# Substitutions in a minibinder against a DUF567 protein

The target was the DUF567-domain-containing protein from *Neocallimastix californiae*.

Target sequence: MELVNDRDREVTNPKNPIIAINQRFVHDKEITLLLKEKILSFSNEDYIVKDTEGISYFKCKGKAFSIRDKKFINDTDNNPILVIQNKILSLKGQMDLLDGKDNSKVIGKITPDSLLVKKKFTVQFYNKSTSNIEYVDMNCDYSGSICEVIYHEGKEETLICEITKKELEEKYALSSQDDYYIKIAPGVDSALMMAIALCFDDFKNEQTYK

Starting binder sequence: MSKKSDDDDDDELLSSVNFEAFDKFYDLQYPMRKLFKAIAKLLPPEQRDAFRERMSELQKSMTKDFLEAQKKLNQ

In silico complex, binder last:
Amino acid sequence: MELVNDRDREVTNPKNPIIAINQRFVHDKEITLLLKEKILSFSNEDYIVKDTEGISYFKCKGKAFSIRDKKFINDTDNNPILVIQNKILSLKGQMDLLDGKDNSKVIGKITPDSLLVKKKFTVQFYNKSTSNIEYVDMNCDYSGSICEVIYHEGKEETLICEITKKELEEKYALSSQDDYYIKIAPGVDSALMMAIALCFDDFKNEQTYK
Amino acid sequence: MSKKSDDDDDDELLSSVNFEAFDKFYDLQYPMRKLFKAIAKLLPPEQRDAFRERMSELQKSMTKDFLEAQKKLNQ
């Protein structure tokens, strides 16, 4: 297995924008979102996802709205954006990404590339900008501290998102309540990256407690 | 948004495909992608880019045909 270099890499906007859910989630500058570890498994209150400047982007619904194998993400006005659903009876350990307003509408799917070692994942999605089903790779390190999201445009591989667990950087006085920094390139649907980050958190913590 | 807006055409296309059909299409394409990546690694380096481009074009064609077929079946 070859892990992508885990040094601090620059995220880069892709040639074609990634618009998986809606263009309104695609920003013209790099943003970094903050997510607390295990947010969907321990709090009854909704969690407001903010960037490093304190601007609110999403609302993860609290445990009271968590139905078995489903996670709900809304916008800051509480409009449904997407649902992350564990695929029951899947031997591949897959997760489905569904439209928040119409759960019969498939946005994408996340598949572990190995059932034994969940360090690499394939994320398939429909890209509205290219009118095609495309994919990104999630390449996670062995410690579960970094996950790199790579977008493939024919010949090109572009690092479009980097998810970093901040426990390793606590000495710089970072917030002890926000465990993940989700750095997202310009031109990339941040709602899709939020879903990827939640799945990364879920997979990582499943392994940690076993 | 299910109504006409900046990306309404893509929303209409996706709404014409039910979950089960889309889920099966993703499940079919996943092993094909892994196979194509494995084949590319076995090719001489100078042939890999051309192979990837051909597979990308094939995937685009398959996606277009799938979505159009689903639209017709759901009429």
């Amino acid at each position: 297995m070859e892990l992508v270099n885990d040094r601090d890499r620059e995220v880069t906007n892709p040639k074609n924008p990634i618009i998986a859910i809606n263009q309104r989630f695609v920003h013209d500058k790099e943003i970094t979102l903050l997510l607390k570890e295990k947010i969907l498994s321990f709090s009854n209150e909704d969690y407001i996802v903010k960037d490093t400047e304190g601007i609110s982007y999403f609302k993860c619904k609290g445990k009271a709205f968590s139905i078995r194998d489903k996670k709900f993400i809304n916008d800051t006005d509480n409009n449904p954006i997407l649902v992350i659903q564990n695929k029951i009876l899947s031997l591949k350990g897959q997760m489905d990404l569904l439209d928040g307003k119409d759960n019969s509408k498939v946005i994408g799917k996340i598949t572990p590339d190995s059932l034994l070692v969940k360090k690499k994942f394939t994320v398939q999605f429909y890209n509205k900008s290219t009118s095609n089903i495309e994919y990104v790779d999630m390449n996670c390190d062995y410690s579960g501290s970094i996950c790199e999201v790579i977008y493939h445009e024919g010949k090109e591989e572009t690092l479009i998102c980097e998810i970093t667990k901040k426990e390793l950087e606590e000495k710089y006085a970072l917030s002890s309540q926000d465990d993940y920094y989700i750095k997202i390139a310009p031109g990339v649907d941040s709602a899709l990256m939020m879903a990827i980050a939640l799945c990364f958190d879920d997979f990582k913590n499943e392994q940690t407690y076993k | 948004m299910s109504k006409k807006s900046d990306d309404d055409d893509d929303d209409e296309l996706l709404s014409s495909v039910n979950f089960e059909a889309f889920d099966k299409f993703y499940d079919l394409q996943y092993p094909m992608r892994k196979l194509f990546k494995a084949i590319a690694k076995l090719l001489p380096p100078e042939q890999r880019d051309a192979f990837r481009e051909r597979m990308s074009e094939l995937q685009k064609s398959m996606t277009k045909d799938f979505l159009e077929a689903q639209k017709k079946l759901n009429q």

Every structure and effect reported here rests on computational prediction, not measurement.

## The face of helix 2

The predicted outcome of Gln29His, in the binder's second helix, was a gain in binding. The glutamine had only grazed target Gln124 and Ile133, whereas the histidine lay against target Ile133 and Tyr135 and hydrogen-bonded to Tyr135 through both side chain and backbone. A flat, polar ring probably suited this site because it could pack and hydrogen-bond at once. Other contacts also shifted, including the loss of a salt bridge between binder Lys37 and target Asp137. The variant became the incumbent, the best design so far and the basis for further substitution.

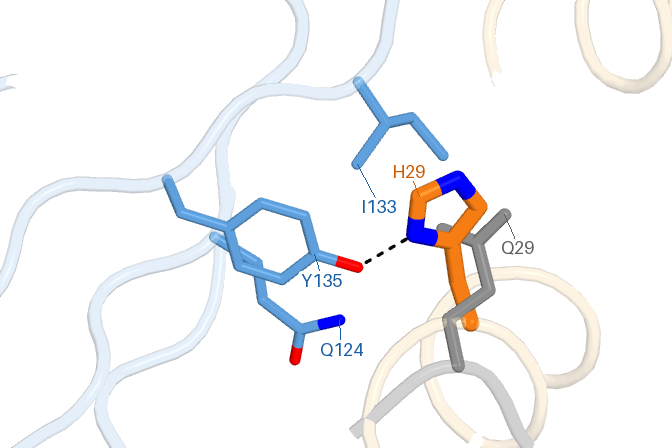
Gln29His beside target Gln124, Ile133 and Tyr135, with the old side chain in gray, the new one in orange and target residues in blue. Throughout, dashed lines are the polar contacts of just the one model drawn; the discussion ignores those that don't recur across predictions.

For the Tyr30Arg variant, one residue further along, predicted affinity fell far below that of the incumbent. The tyrosine had rested on target Thr111, Thr122 and Gln124 and formed a hydrogen bond with Asp113. With arginine, the binder could not be placed reliably, so no new contacts could be assigned. A flexible, charged chain was presumably a poor replacement for a ring on these neutral residues, even with an aspartate nearby. Tyr30 was retained.

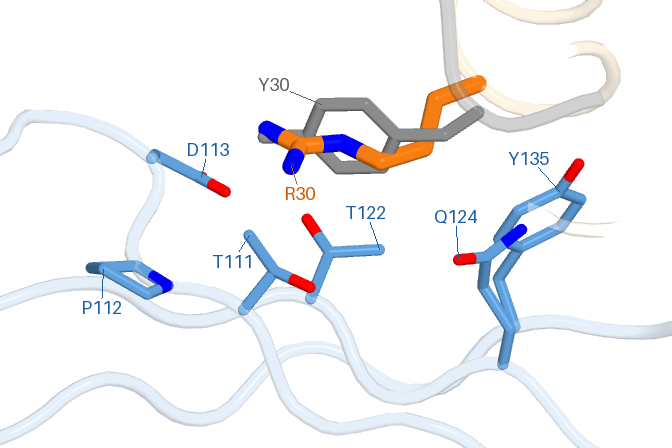
Tyr30Arg among target Thr111, Asp113, Thr122 and Gln124.

With Phe19Leu, near the start of helix 2, the binder was expected to bind less tightly than the incumbent. Phenylalanine had packed against target Lys105, while leucine made only glancing contact with target Ser104 and Val106. The smaller hydrophobic side chain appeared to give up contact with this target loop and offer little in exchange, and it was not adopted.

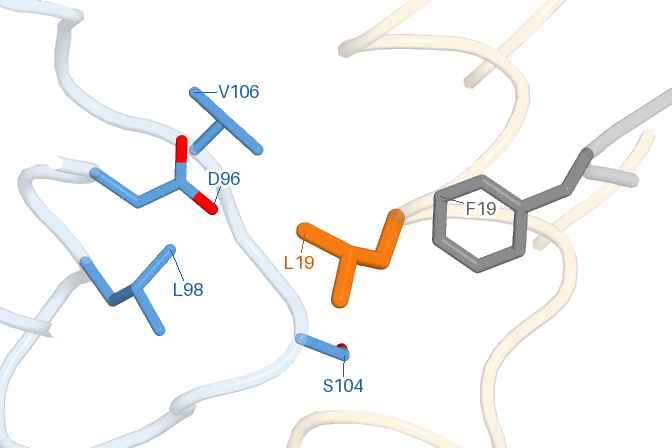
Phe19Leu near target Ser104 and Val106, with the old binder superimposed on the new pose.

## Helix 3 and the target's Lys155 loop

Modelled binding after Glu53Tyr, in the third helix, moved neither appreciably up nor down. Neither glutamate nor tyrosine kept a stable contact with the target, which may explain why exchanging a charge for a ring mattered so little. Elsewhere, binder Tyr30 gained a backbone hydrogen bond to target Tyr135, and binder Arg33 lost its salt bridge with target Asp137. The incumbent was unchanged.

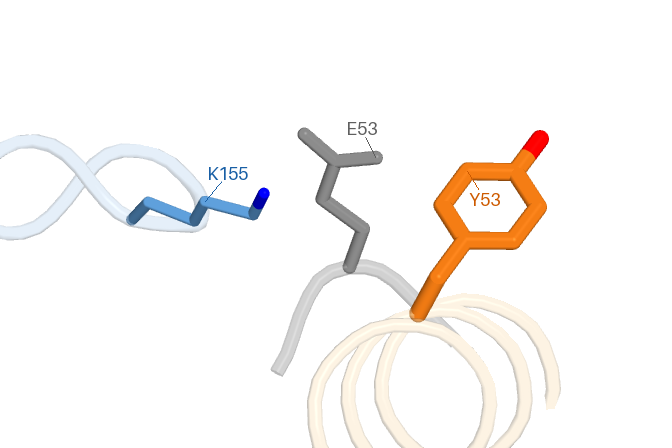
Glu53Tyr shown with target Lys155.

Following Asp49Glu, a turn earlier in the same helix, the complex showed impaired predicted binding. Aspartate had sat against target Lys155, but glutamate scarcely reached it. Since both residues are negatively charged, the likely cause was geometry, with the longer and more mobile side chain fitting the lysine less well. Asp49 stayed.

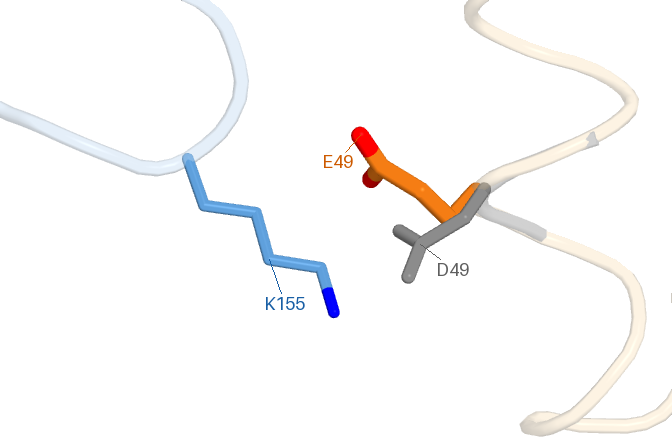
Asp49Glu near target Lys155, with the old binder superimposed on the new pose.

Glu53Asp seemed neutral for predicted binding. Where the glutamate had lacked a persistent partner, the aspartate merely brushed target Gly154. Together with the tyrosine variant, this suggested that position 53 lay at the margin of the interface, where side-chain length mattered less than at position 49. Glu53 remained in the incumbent.

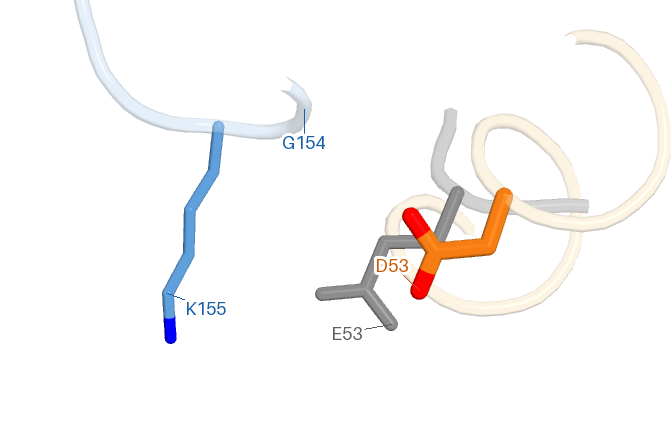
Glu53Asp shown with target Gly154 and Lys155.

## Helix 2 over the target's strands

The computed outcome of Tyr30Phe was a loss of binding relative to the incumbent. Phenylalanine preserved the packing against target Thr111, Thr122 and Gln124 but, lacking the hydroxyl, could not hydrogen-bond to target Asp113. The penalty was smaller than with arginine, suggesting that the ring did part of the work and its polar tip added to it. Tyrosine was again kept.

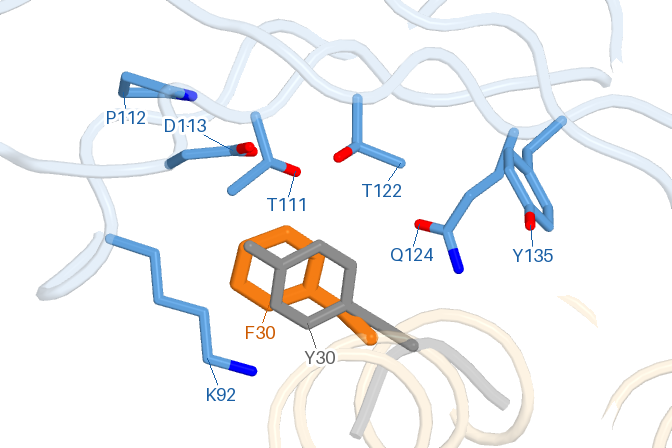
Tyr30Phe among target Thr111, Asp113, Thr122 and Gln124.

For the Tyr26Arg variant, one helical turn away, predicted affinity fell steeply. Tyr26 had been surrounded by target residues Val106 to Lys109, Gln124, Phe125 and Ile133. It had also hydrogen-bonded to the backbone of target Ile107 and Tyr126 and, through its own backbone, to Gln124. No dependable arrangement of the complex emerged with arginine. Placing a positive charge in this partly hydrophobic site, beside target Lys109, was probably costly, and the substitution was discarded.

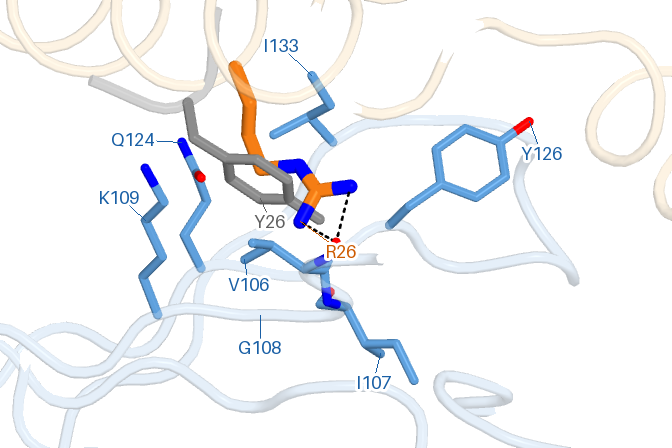
Tyr26Arg among target Val106, Ile107, Lys109, Gln124, Tyr126 and Ile133.

## Helix 3 beside the target's Asn132

With Lys60Tyr, the binder was expected to bind far less tightly than the incumbent. The lysine, in helix 3, had lain against target Asn132, whereas the variant's position on the target was too uncertain to interpret. A bulky, rigid ring may not have fitted where a flexible chain did, although the modest original contact did not explain the size of the loss. Lys60 was kept.

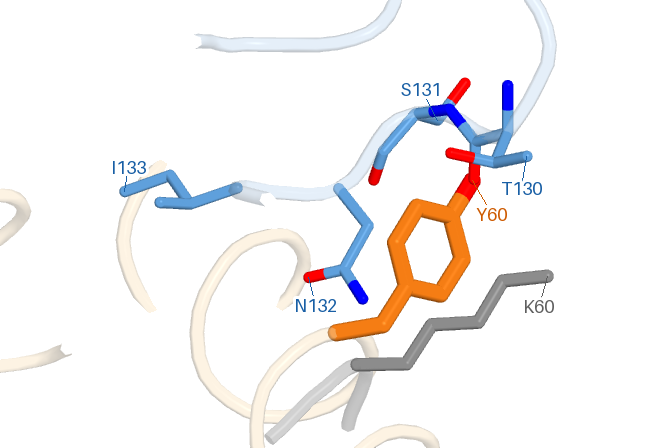
Lys60Tyr near target Thr130, Ser131, Asn132 and Ile133, with the variant superimposed on the earlier design's pose.

Modelled binding after Lys60Asp moved sharply downward. Again no trustworthy complex was available to compare with the lysine's packing on target Asn132. Aspartate both shortened the side chain and reversed its charge, so lost reach and repulsion from nearby target Glu134 were both plausible causes. The incumbent stood.

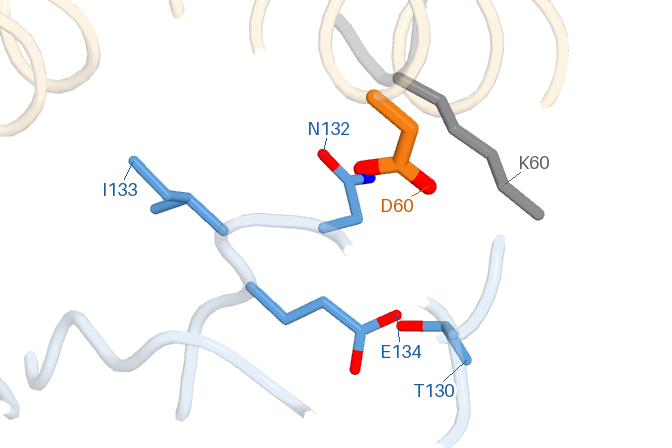
Lys60Asp near target Thr130, Asn132, Ile133 and Glu134, with the variant superimposed on the earlier design's pose.

## The target's Asp102–Lys105 loop and neighbouring strands

Following Phe19Asn, the complex showed greatly improved predicted binding. Phenylalanine had offered only packing against target Lys105. Asparagine packed against both Ser104 and Lys105 and hydrogen-bonded to Asp102 and Ser104 of the same loop. Given the decline with leucine, this polar loop appeared to prefer a polar partner, and smaller size alone was not enough.

The changes extended beyond the site. Binder Asp10 gained a hydrogen bond to target Ser131, and binder Arg33 lost its salt bridge with target Asp137. Binder Tyr30 gained a backbone hydrogen bond to target Tyr135 but lost its packing on Thr111 and its hydrogen bond to Asp113, so that particular bond was apparently dispensable here. This variant, carrying Asn19 and His29, became the incumbent.

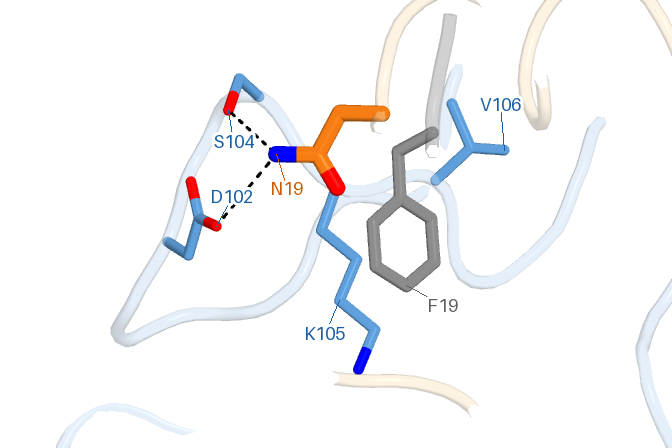
Phe19Asn beside target Asp102, Ser104, Lys105 and Val106.

Ser15Asp, in the first helix, seemed to make little difference to predicted binding. Serine had hardly met target Lys105, whereas aspartate formed a salt bridge with it. Surface ion pairs often gain little more than they cost in lost hydration and mobility, which may have been the case here. The substitution was not carried forward.

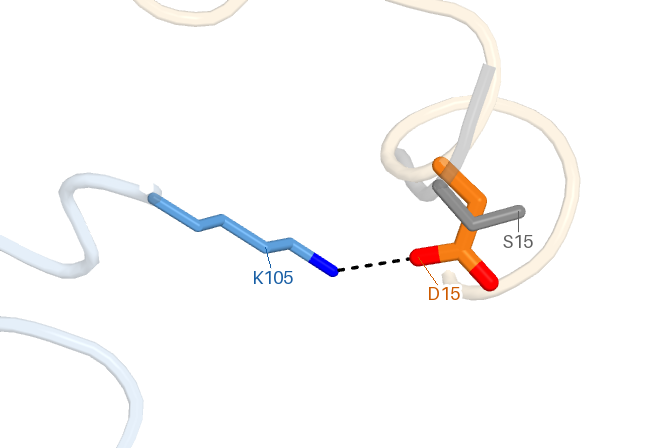
Ser15Asp beside target Lys105.

The predicted outcome of Tyr26Met, in helix 2, was a gain in binding over the incumbent. Methionine kept the packing against target Lys109, Gln124 and Phe125, along with the backbone hydrogen bond to Gln124. It gave up the tyrosine's other packing and its hydrogen bonds to the backbone of target Ile107 and Tyr126. Meanwhile, binder Phe22 settled against target Tyr126 and Ile133, and binder Asp10 left Tyr126. Binder Asp23 lost both a salt bridge with target Lys87 and an unfavourable approach to target Asp96.

The contacts of residue 26 alone did not explain the gain. One reading was that a flexible, nonpolar side chain let the helix seat itself better, without the charge that arginine had brought. Met26 joined Asn19 and His29 in the new incumbent.

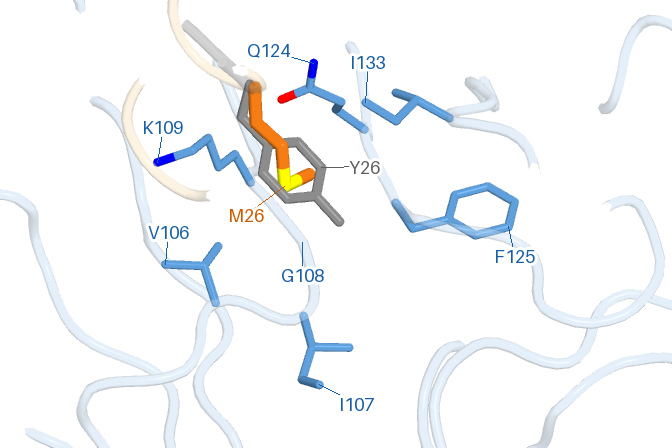
Tyr26Met among target Val106, Lys109, Gln124, Phe125 and Ile133.

For the Asn19His variant, predicted affinity stayed about level with that of the incumbent. Histidine retained the packing on target Ser104 and Lys105 but lacked the hydrogen bonds to Asp102 and Ser104. Those bonds were therefore unlikely to be the whole of asparagine's advantage. A polar side chain lying snugly against the loop better accounted for all the residues examined at this position. Asn19 was retained.

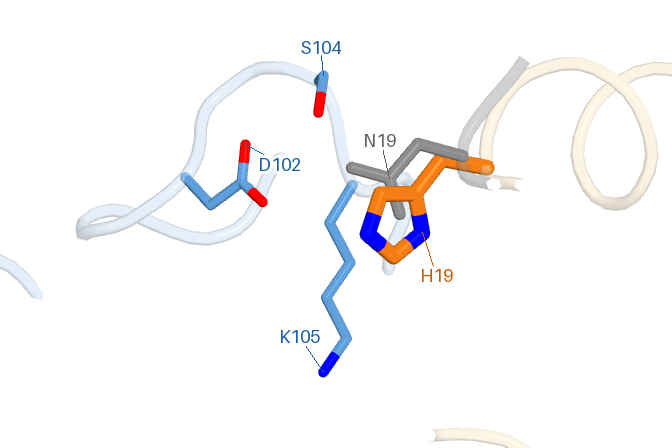
Asn19His beside target Asp102, Ser104 and Lys105.

## The target's Thr130–Asn132 segment

With Lys60His, in helix 3, the binder was expected to bind about as tightly as the incumbent. Histidine preserved the lysine's contact with target Asn132 and added hydrogen bonds to the backbone of target Thr130 and Ser131, without evident net benefit. Because histidine is mostly uncharged at neutral pH, a full positive charge did not appear necessary. It may have been tolerated because it is smaller than tyrosine and is not acidic, although tyrosine and aspartate had been examined in an earlier incumbent. Lys60 remained.

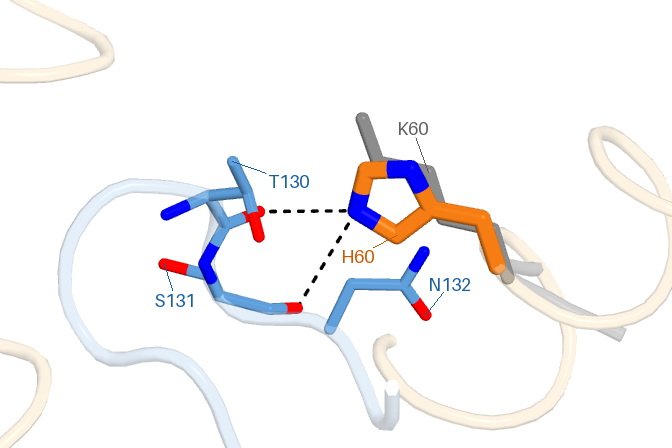
Lys60His beside target Thr130, Ser131 and Asn132.

## The interface as a whole

The best design combined Phe19Asn, Tyr26Met and Gln29His. Its interface was modelled with confidence, and it was predicted to bind far better than the starting design.

Final binder sequence: MSKKSDDDDDDELLSSVNNEAFDKFMDLHYPMRKLFKAIAKLLPPEQRDAFRERMSELQKSMTKDFLEAQKKLNQ

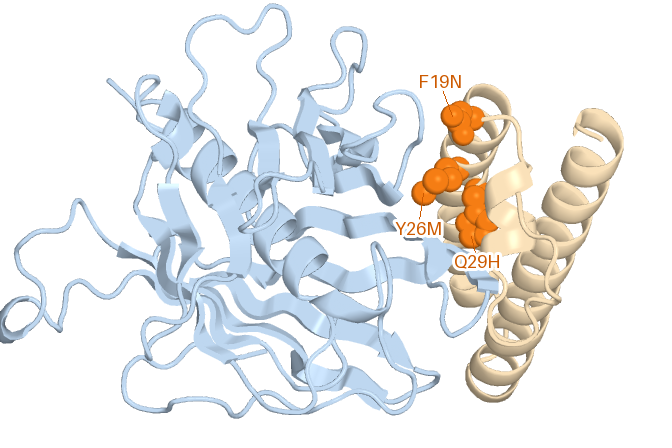
The whole final complex, with the target in pale blue, the binder in pale orange and the substituted side chains of Asn19, Met26 and His29 as orange spheres.

The predictions favoured an interface carried mainly by helix 2. Position 19 suited a polar residue, asparagine or histidine, against the target's Ser104 and Lys105. Position 26 suited an uncharged, hydrophobic side chain against target Lys109, Gln124 and Phe125, with methionine preferred to tyrosine. Rings able to hydrogen-bond were favoured at positions 29 and 30: in the final complex, His29 engaged target Ile133 and Tyr135, while Tyr30 lay on target Thr111, Thr122 and Tyr135 and hydrogen-bonded to Thr122. On helix 3, the preferences were for a short acid at position 49, which formed a salt bridge with target Lys155, and for lysine or histidine at position 60, beside target Asn132.

Other positions supported this arrangement but were never varied. Binder Leu14, Phe22, Phe25, Thr63 and Leu67 together covered target Tyr126 and Ile133, and binder Asp11, Asp23 and Asp27 supplied salt bridges to the target's Lys87, Lys109 and Lys128.

The predictions weighed most heavily against arginine at positions 26 and 30 and against tyrosine or aspartate at 60. They also disfavoured phenylalanine or leucine at 19, removal of the hydroxyl at 30 and a longer acid at 49, while the substitutions at 15 and 53 brought no appreciable benefit. Overall, they favoured side chains matched in size and polarity to the local surface, and an extra hydrogen bond or salt bridge was not sufficient in itself.